# Substitutions in a minibinder against a bacterial pyruvyl transferase domain protein

The starting design was an acidic, helical minibinder of 86 residues, modelled against a bacterial polysaccharide pyruvyl transferase domain-containing protein.

Target sequence: MIRPLWGGRDRTRKTDKHALVVGPYRVHNFGDDLIGAVIAKRLQKEGYRVSIPKLSVENSRWLGTRYAETYDGLFATADLVVVGGGGIMSDTAGAKPGASYLEIVAKAIAQGALTDQPMVVTGVGAGPWLRDKSRRLALEISGRAQFVGVRDRESQEHLSRLGVEENKIVAGADLALLTSDYLRFRRRRSRGRTIGLQFDIAQFEDMRENPHLATVEAAVAGFANSSARNMVLVSNGRHRSQLADAAPDCELLRYTTLKDFLPRLADLDGLMTSHLHLAITAYSQRIPSFSLYVREKTRRFYDQIGHPERAVDLRTATPDDVRRLIAAMETARWSPFDEERLRQLKAQSRQLLHLLP

Starting design: SAIEELAAVLDEEDLDFVIELFKDYDLDFGDDPDITVDDFLDFLFASGDDDSPKFSDRKRDAFIAILRGHASTPEEFHALLAAVVS

Folding the sequences together gives this model.
């Protein structure tokens, strides 16, 4: 493992002040890593040297951020702590109750490493909470933060019910919408028939009660094997696509680094995904996105973009719903309505980044 | 051993990933004598965007049962953790 030199620098700015970004970056999840990257690029633009513990060496090198395996010494030396990205402030439905990723921050407070350094929570989904411990952590961390920037109104409502002061809560949109505003990558010209497909649902207990599950799975596998389009099976992490055995002739596109993965997503002509951040990132690249979802946060995204018809709840889906989404994908086009919605949502996402001093 | 039982239900890629997550958990929390296998399971399966790891239900249930069978106390979990990360 190669430890990068401190100073992977944005050519437009130099700094000697330190920002520490805390989030779930060890698990190599595309969505979480992307949010961390957007936050980091914003902080660099504001003159910070940025540390993102647990983010891979390869991503850290590409971003010009400091790689660290642990948080040792980093809270104490930070001039700003940013807690960011994803559903880090929840133990949502379908997850086992337990400690949140916020325990790293709570440990730093208890050990006296984080005392009065400014702290901002931003770009997060918040709530619901299933356990008193999780509620207490969320309230404690929110109380220590100057601001809590959330990516939707439901998260704002959850924080309000929890007792977080209203003047700390800022509601915006997901930071992944700002991908191309903060991350530079080469796009290849599309040949116009490449469809990304992610259908990774094995971990979702909620949909096991759907009597149509097997026939829905068969319909999705049938789409993956369609010869009418170039189908790419997309994974948002290290795992092999759930569809890989059923569609062995499809290319597998696994997230390994942001540098390599983002151009491949940008070259898609459409995306059907079971997961939120692939959908958001595709939309931010002006690629029509469609979802077979389990999580309410995904449905809310399709409401935000004004295309609720592009999302189907897997808990009640039928094979006819899959066929309908496929047909809709074949005719979908990026429209002036989509362009205006994207502009509006990006402005909301920028509000969350403006919380960073 | 717990590793041998895990190897029987997980393919090599999944096993390597799990071992990596045990090591990461140890780095951040290994000095806390009160952590349990259920705290680790909460860390591993914590809700968030795009959930991780991506186990099938069968693999997940088997994995959880194996870990709980090897560690029912904080002391047993620390022994498990030491065995995995050594």
């Amino acid at each position: 493992m190669i430890r990068p030199l401190w100073g992977g620098r944005d050519r437009t700015r130099k700094t000697d002040k330190h920002a520490l970004v805390v989030g779930p970056y060890r698990v190599h999840n595309f969505g979480d890593d992307l949010i961390g990257a957007v936050i980091a690029k914003r902080l660099q633009k504001e003159g910070y040297r940025v540390s993102i513990p647990k983010l891979s060496v390869e991503n850290s090198r590409w971003l010009g951020t400091r790689y660290a395996e642990t948080y040792d010494g980093l809270f104490a030396t930070a001039d700003l702590v940013v807690v960011g990205g994803g559903g880090i402030m929840s133990d949502t439905a379908g997850a086992k109750p337990g400690a949140s990723y916020l325990e790293i921050v709570a440990k730093a407070i208890a050990q006296g490493a984080l005392t009065d350094q400014p702290m901002v929570v931003t770009g997060v989904g918040a709530g619901p909470w299933l356990r008193d411990k999780s509620r207490r952590l969320a309230l404690e961390i929110s109380g220590r933060a100057q601001f809590v920037g959330v990516r939707d109104r439901e998260s704002q409502e959850h924080l309000s019910r929890l007792g977080v002061e209203e003047n700390k809560i800022v509601a915006g949109a997901d930071l992944a919408l700002l991908t191309s505003d903060y991350l530079r990558f080469r796009r290849r010209r599309s040949r116009g028939r490449t469809i990304g497909l992610q259908f990774d649902i094995a971990q979702f207990e909620d949909m096991r009660e759907n009597p149509h599950l097997a026939t829905v799975e068969a319909a999705v596998a049938g789409f993956a094997n369609s010869s009418a389009r170039n189908m790419v099976l997309v994974s948002n992490g290290r795992h092999r696509s759930q569809l890989a055995d059923a569609a062995p002739d499809c290319e597998l596109l696994r997230y390994t680094t942001l540098k390599d993965f983002l151009p491949r997503l940008a070259d898609l002509d459409g995306l059907m995904t079971s997961h939120l951040h692939l959908a958001i990132t595709a939309y931010s690249q002006r690629i029509p996105s469609f979802s077979l979802y389990v999580r309410e946060k995904t449905r809310r995204f399709y409401d935000q973009i004004g295309h609720p018809e592009r999302a189907v709840d897997l808990r009640t889906a039928t094979p006819d719903d899959v066929r309908r989404l496929i047909a809709a994908m074949e005719t979908a086009r990026w429209s002036p309505f989509d362009e205006e919605r994207l502009r509006q949502l990006k402005a909301q996402s920028r509000q969350l980044l403006h919380l960073l001093p | 051993s717990a590793i041998e039982e895990l190897a029987a239900v997980l393919d090599e890629e999944d096993l390597d990933f799990v071992i990596e997550l045990f090591k990461d958990y140890d780095l951040d929390f290994g000095d806390d004598p009160d952590i349990t296998v259920d705290d680790f399971l909460d860390f591993l399966f914590a809700s968030g965007d795009d959930d991780s790891p991506k186990f099938s239900d069968r693999k997940r249930d088997a994995f959880i049962a194996i870990l709980r069978g090897h560690a029912s106390t904080p002391e047993e979990f620390h022994a498990l953790l030491a065995a995995v990360v050594s």

The binder's second helix paired carboxylates with the target's Arg26, Lys54, Arg238 and Arg254, while its third helix lay against target Pro97 and Tyr101. The following loop reached toward target His275, Arg295 and Lys297. All structures and changes in binding described here were predicted by computation, and none was checked by experiment.

1. K54L outperformed the starting design in silico and became the working design. The binder's loop residue Lys54 had rested against target His239, whereas leucine only grazed Val27, Arg238 and His239. With little packing to show for the change, the benefit may have come from removing a positive charge near target Arg238.

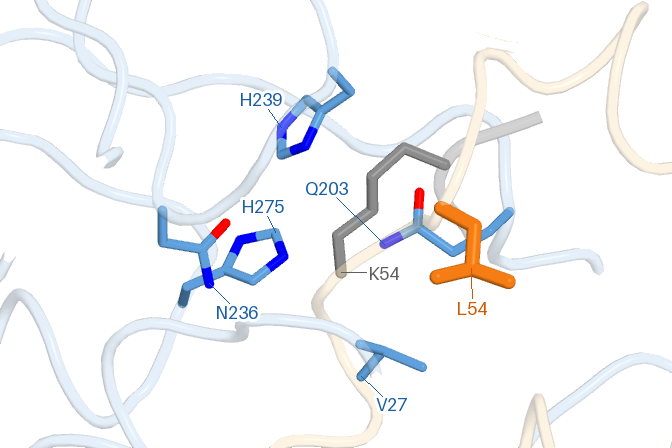
K54L near target Val27, Asn236 and His239, with the old side chain gray, the new one orange and target residues blue. Each close-up shows one of several predicted models, with close polar atoms joined by dashes; some don't hold up in repeat predictions, and the text doesn't count them.

2. D24G was a poorer predicted binder than the working design. In the second helix, Asp24 had formed salt bridges with target Arg26 and Lys54, which glycine hardly reached. Lost charge pairing was the likely cost, perhaps compounded by glycine's tendency to loosen helices.

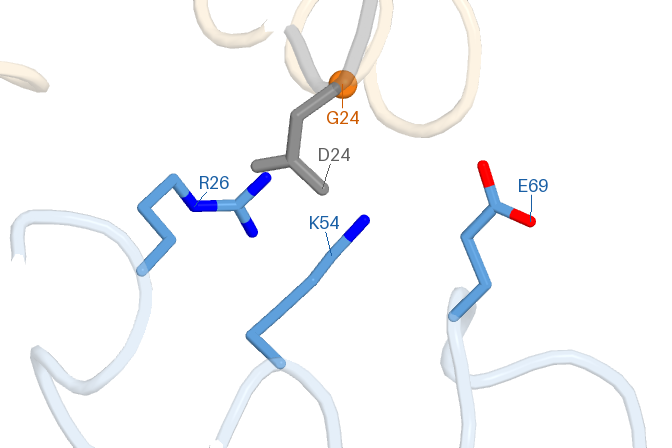
D24G with target Arg26, Lys54 and Glu69.

3. V9A scored about level with the working design and was not kept. Neither side chain made lasting contact with the target from this position in the first helix.

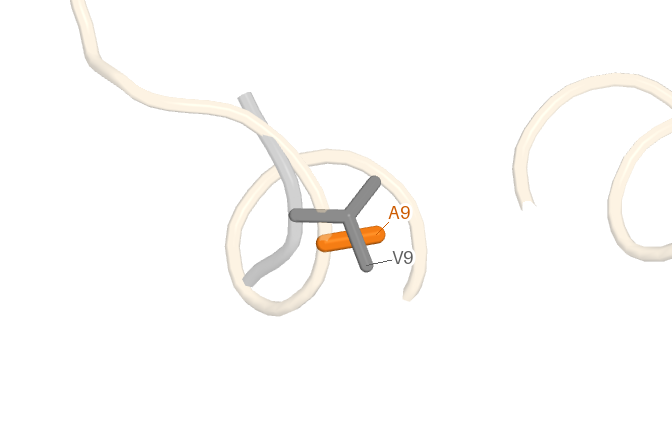
V9A, with no target residue near enough to draw.

4. L21S scored far above the working design and was carried forward. Leu21, in the second helix, had leaned on target Arg26, and serine hydrogen-bonded to it instead. A small polar partner probably suited the arginine's charged end better than a hydrocarbon did. Binder Asp28 also gained contact with target Ile104.

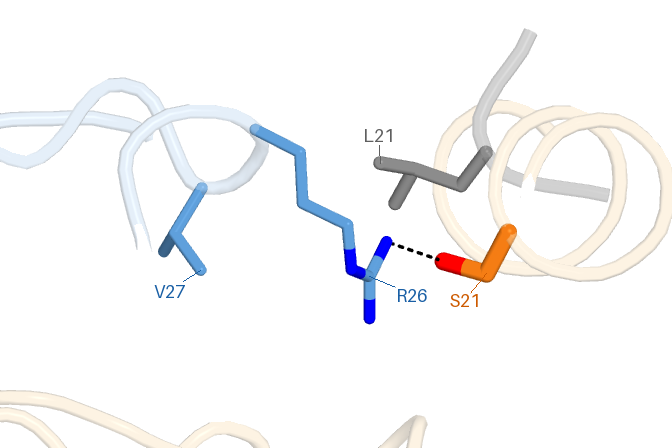
L21S beside target Arg26 and Val27.

5. D24K+D51Q underperformed the working design by a wide margin in silico. Asp24 had paired with target Arg26 and Lys54, while Asp51 in the loop had touched target His275 and hydrogen-bonded to the Leu276 backbone. This design could not be placed reliably, so its contacts were unknown. Repulsion of the new lysine by the basic patch was plausible, but neither substitution's share could be separated.

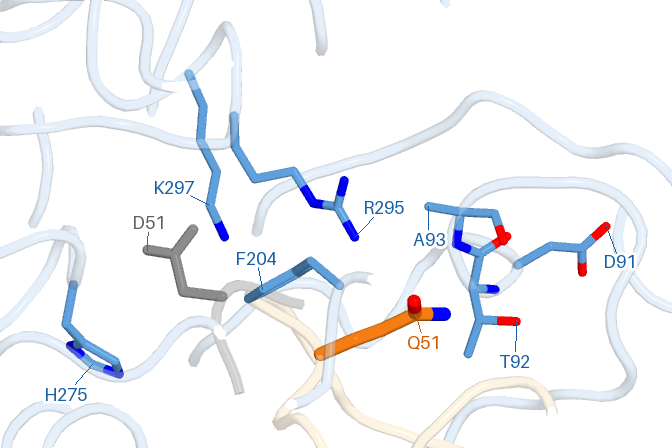
D51Q laid onto the earlier design's pose, near target Phe204, His275, Arg295 and Lys297.

6. S56T+F63I gave a better predicted binder, and both substitutions joined the working design. In the loop, Thr56 stayed against target Gln203 and Glu205 without serine's backbone hydrogen bond to Gln203. Position 63, in the fourth helix, remained out of steady contact. Elsewhere, binder Asp28 gained hydrogen bonds to target Thr70 and the Tyr71 backbone, while binder Asp24 let go of target Arg26. The gain may have been indirect and could not be assigned to either substitution.

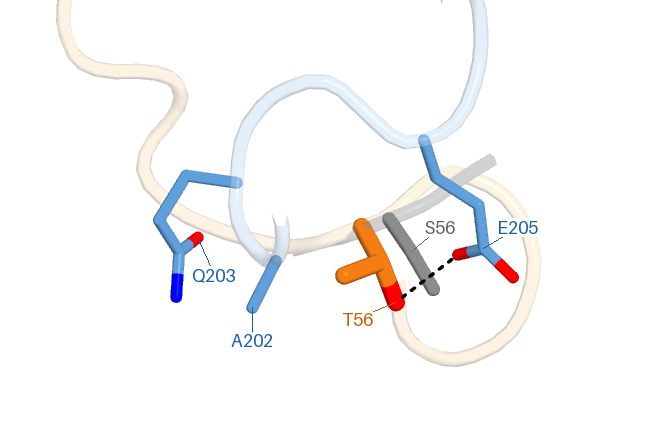
S56T with target Ala202, Gln203 and Glu205.

7. F55I scored below the working design. The loop's Phe55 had only brushed target Gln203 and Arg238, yet with isoleucine that contact vanished, the binder shifted, and its Glu13 and Asp14 lost salt bridges to target Arg254 and Arg238. The ring may have helped hold the binder in position.

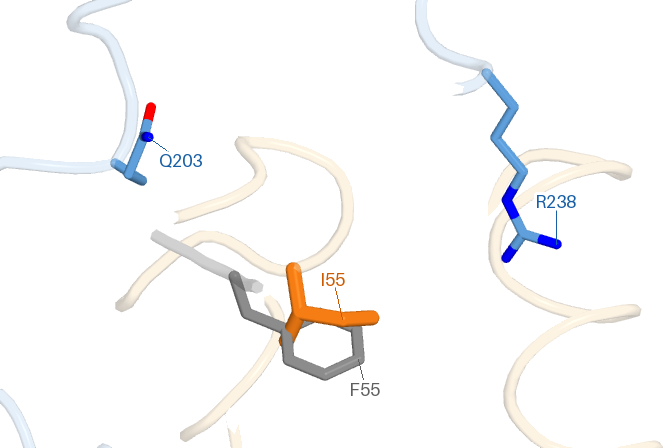
F55I near target Gln203 and Arg238.

8. L44Y+P53I underperformed the working design in silico. The backbone of Leu44, in the third helix, had hydrogen-bonded to target Arg26, and the loop's Pro53 had sat against target Gln203 and Phe204. In a shifted pose, Tyr44 merely skimmed Arg26, and Ile53 lightly touched target Val27. Added bulk, the loss of proline's rigidity or both could have been responsible.

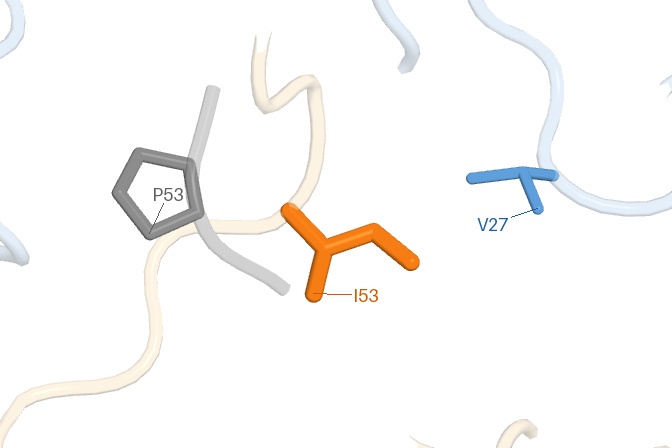
P53I near target Val27, with the old binder laid onto the new pose.

9. G48Y made a poorer predicted binder than the working design. The loop's Gly48 had shared a main-chain hydrogen bond with target Gly87, while tyrosine found no stable partner. Such a close approach probably depended on glycine's small size or backbone freedom.

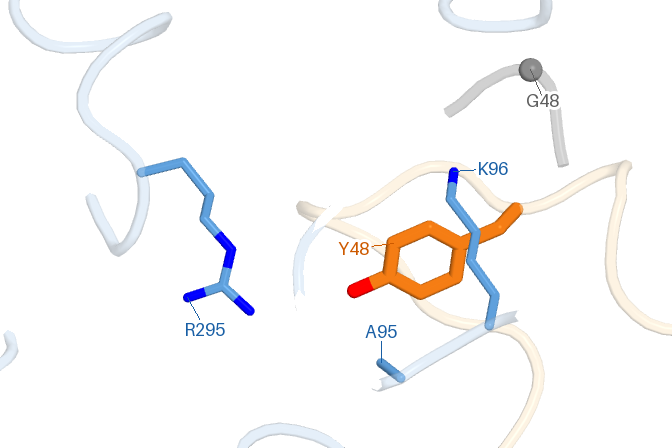
G48Y near target Ala95, Lys96 and Arg295, with the old binder laid onto the new pose.

10. F43Y left predicted binding essentially unchanged and was not adopted. Either ring, projecting from the third helix, lay against target Arg26 and Ser100, and the backbone hydrogen bond to Arg26 persisted. The added hydroxyl appeared to contribute little.

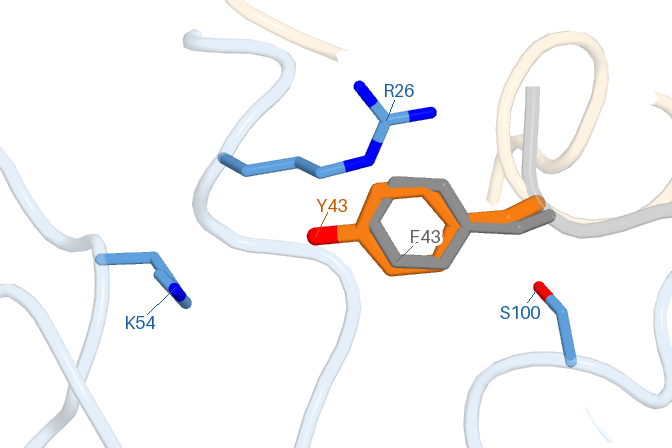
F43Y with target Arg26, Lys54 and Ser100.

11. D14E scored on a par with the working design, which stayed as it was. In the second helix, Asp14 had made a salt bridge to target Arg238 and a hydrogen bond to His239, whereas the longer glutamate only grazed His239. Those interactions were apparently dispensable.

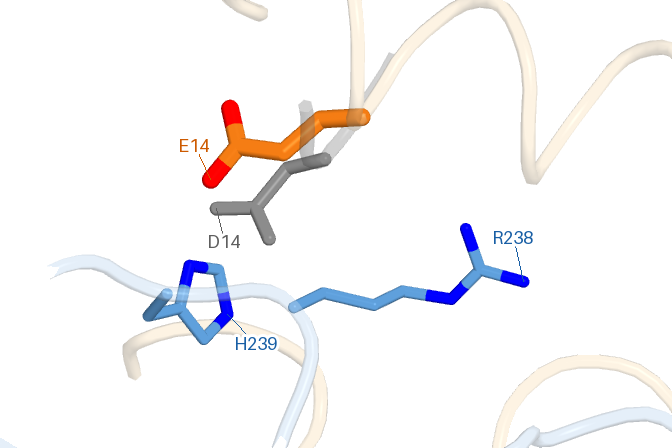
D14E beside target Arg238 and His239.

12. A46L+S52A scored below the working design. Within the loop, Leu46 spread across target Ala99, Ser100 and Tyr101 but lacked alanine's backbone hydrogen bond to Tyr101. Ala52 gave up serine's hydrogen bonds to target Asn236 and His275. The broader packing seemingly failed to offset the polar losses, though neither substitution was tested alone.

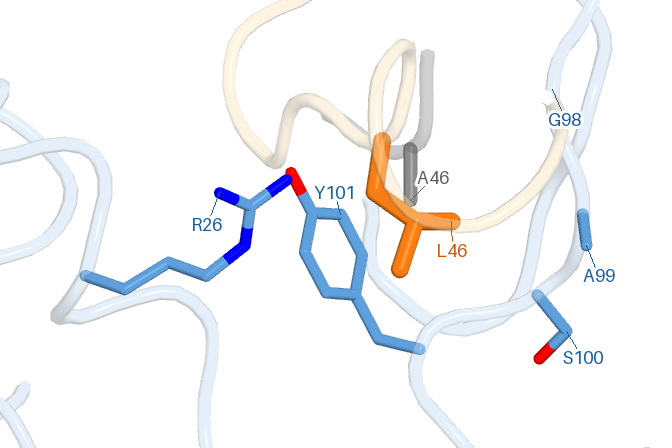
A46L with target Ala99, Ser100 and Tyr101.

13. A8E+D31G roughly matched the working design in silico and was set aside. Position 8, in the first helix, had no steady target contact either way. Glycine removed the salt bridge between loop residue Asp31 and target Lys107, suggesting that it mattered little, unless Glu8 compensated.

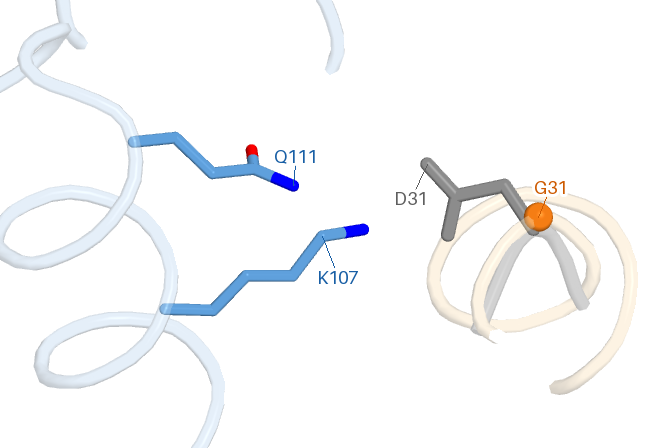
D31G near target Lys107 and Gln111.

14. S47E made no clear difference to predicted binding and was not retained. The loop's Ser47 had lightly touched target Gly87, Ala93 and Tyr101, and glutamate was similarly loose against Pro24 and Tyr101. Binder Asp49 gained a salt bridge to target Arg151 without net benefit.

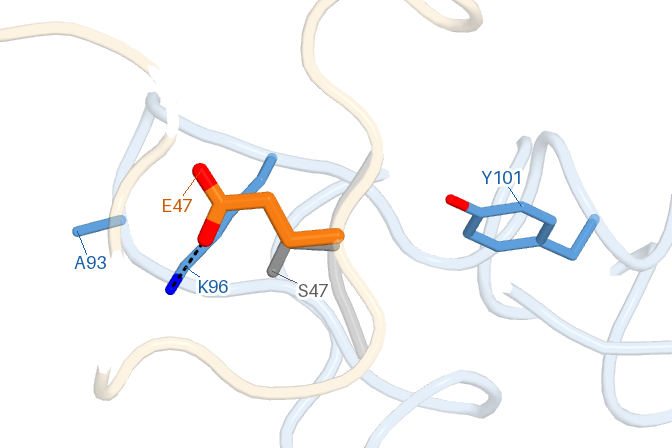
S47E with target Ala93, Lys96 and Tyr101.

15. S47W underperformed the working design in silico. Like serine, tryptophan scarcely met target Gly87 and Tyr101, so local contacts did not explain the result. Since glutamate was tolerated, the bulky ring may have acted indirectly: binder Asp28 lost its hydrogen bonds to target Thr70 and Tyr71.

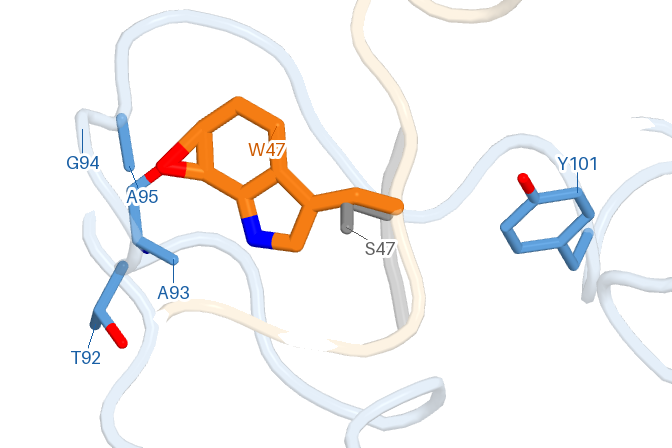
S47W near target Thr92, Ala93 and Tyr101.

16. F29Q was a poorer predicted binder than the working design. From the second helix, Phe29 had nestled against target Glu103, Ile104 and Lys107, with which glutamine made only slight contact. The isoleucine and the carbon stems of its charged neighbours probably favored a broad nonpolar partner.

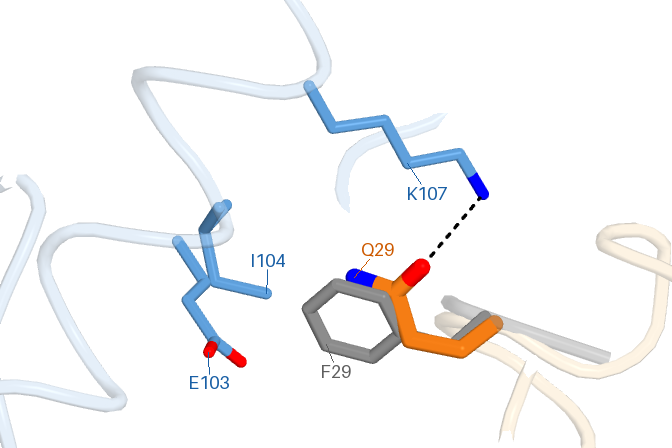
F29Q with target Glu103, Ile104 and Lys107.

The best design overall carried L21S+K54L+S56T+F63I. It was a far better predicted binder than the starting design, with a confidently modelled interface.

Final design: SAIEELAAVLDEEDLDFVIESFKDYDLDFGDDPDITVDDFLDFLFASGDDDSPLFTDRKRDAIIAILRGHASTPEEFHALLAAVVS

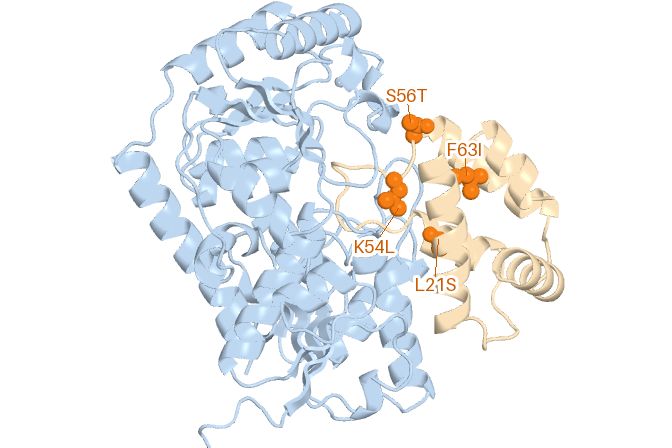
The final complex, with the target pale blue, the binder pale orange and side chains that differ from the start as orange spheres.

The predictions favored an acidic binder with a few well-placed rings. Along its second helix, they preferred a small hydrogen-bonding residue at 21 for target Arg26, aspartate at 24 for target Lys54, and phenylalanine at 29 for the surface around target Ile104. Hydrogen bonding from binder Asp28 to target Thr70 was lost in several poorer designs, although Asp28 itself was never varied. Binder position 43 accepted either phenylalanine or tyrosine.

In the binder's long loop, the predictions favored glycine at 48, leucine over lysine at 54 and phenylalanine at 55, with aspartates 49 to 51 facing target Lys297. Support for binder Asp51, Ser52, Pro53 and Thr56 came only from paired substitutions. Not every salt bridge seemed necessary, as those from binder positions 14 and 31 were lost without evident cost. The changes to avoid were large rings at 47 or 48, loss of the rings at 29 or 55, and removal or probably reversal of the charge at 24.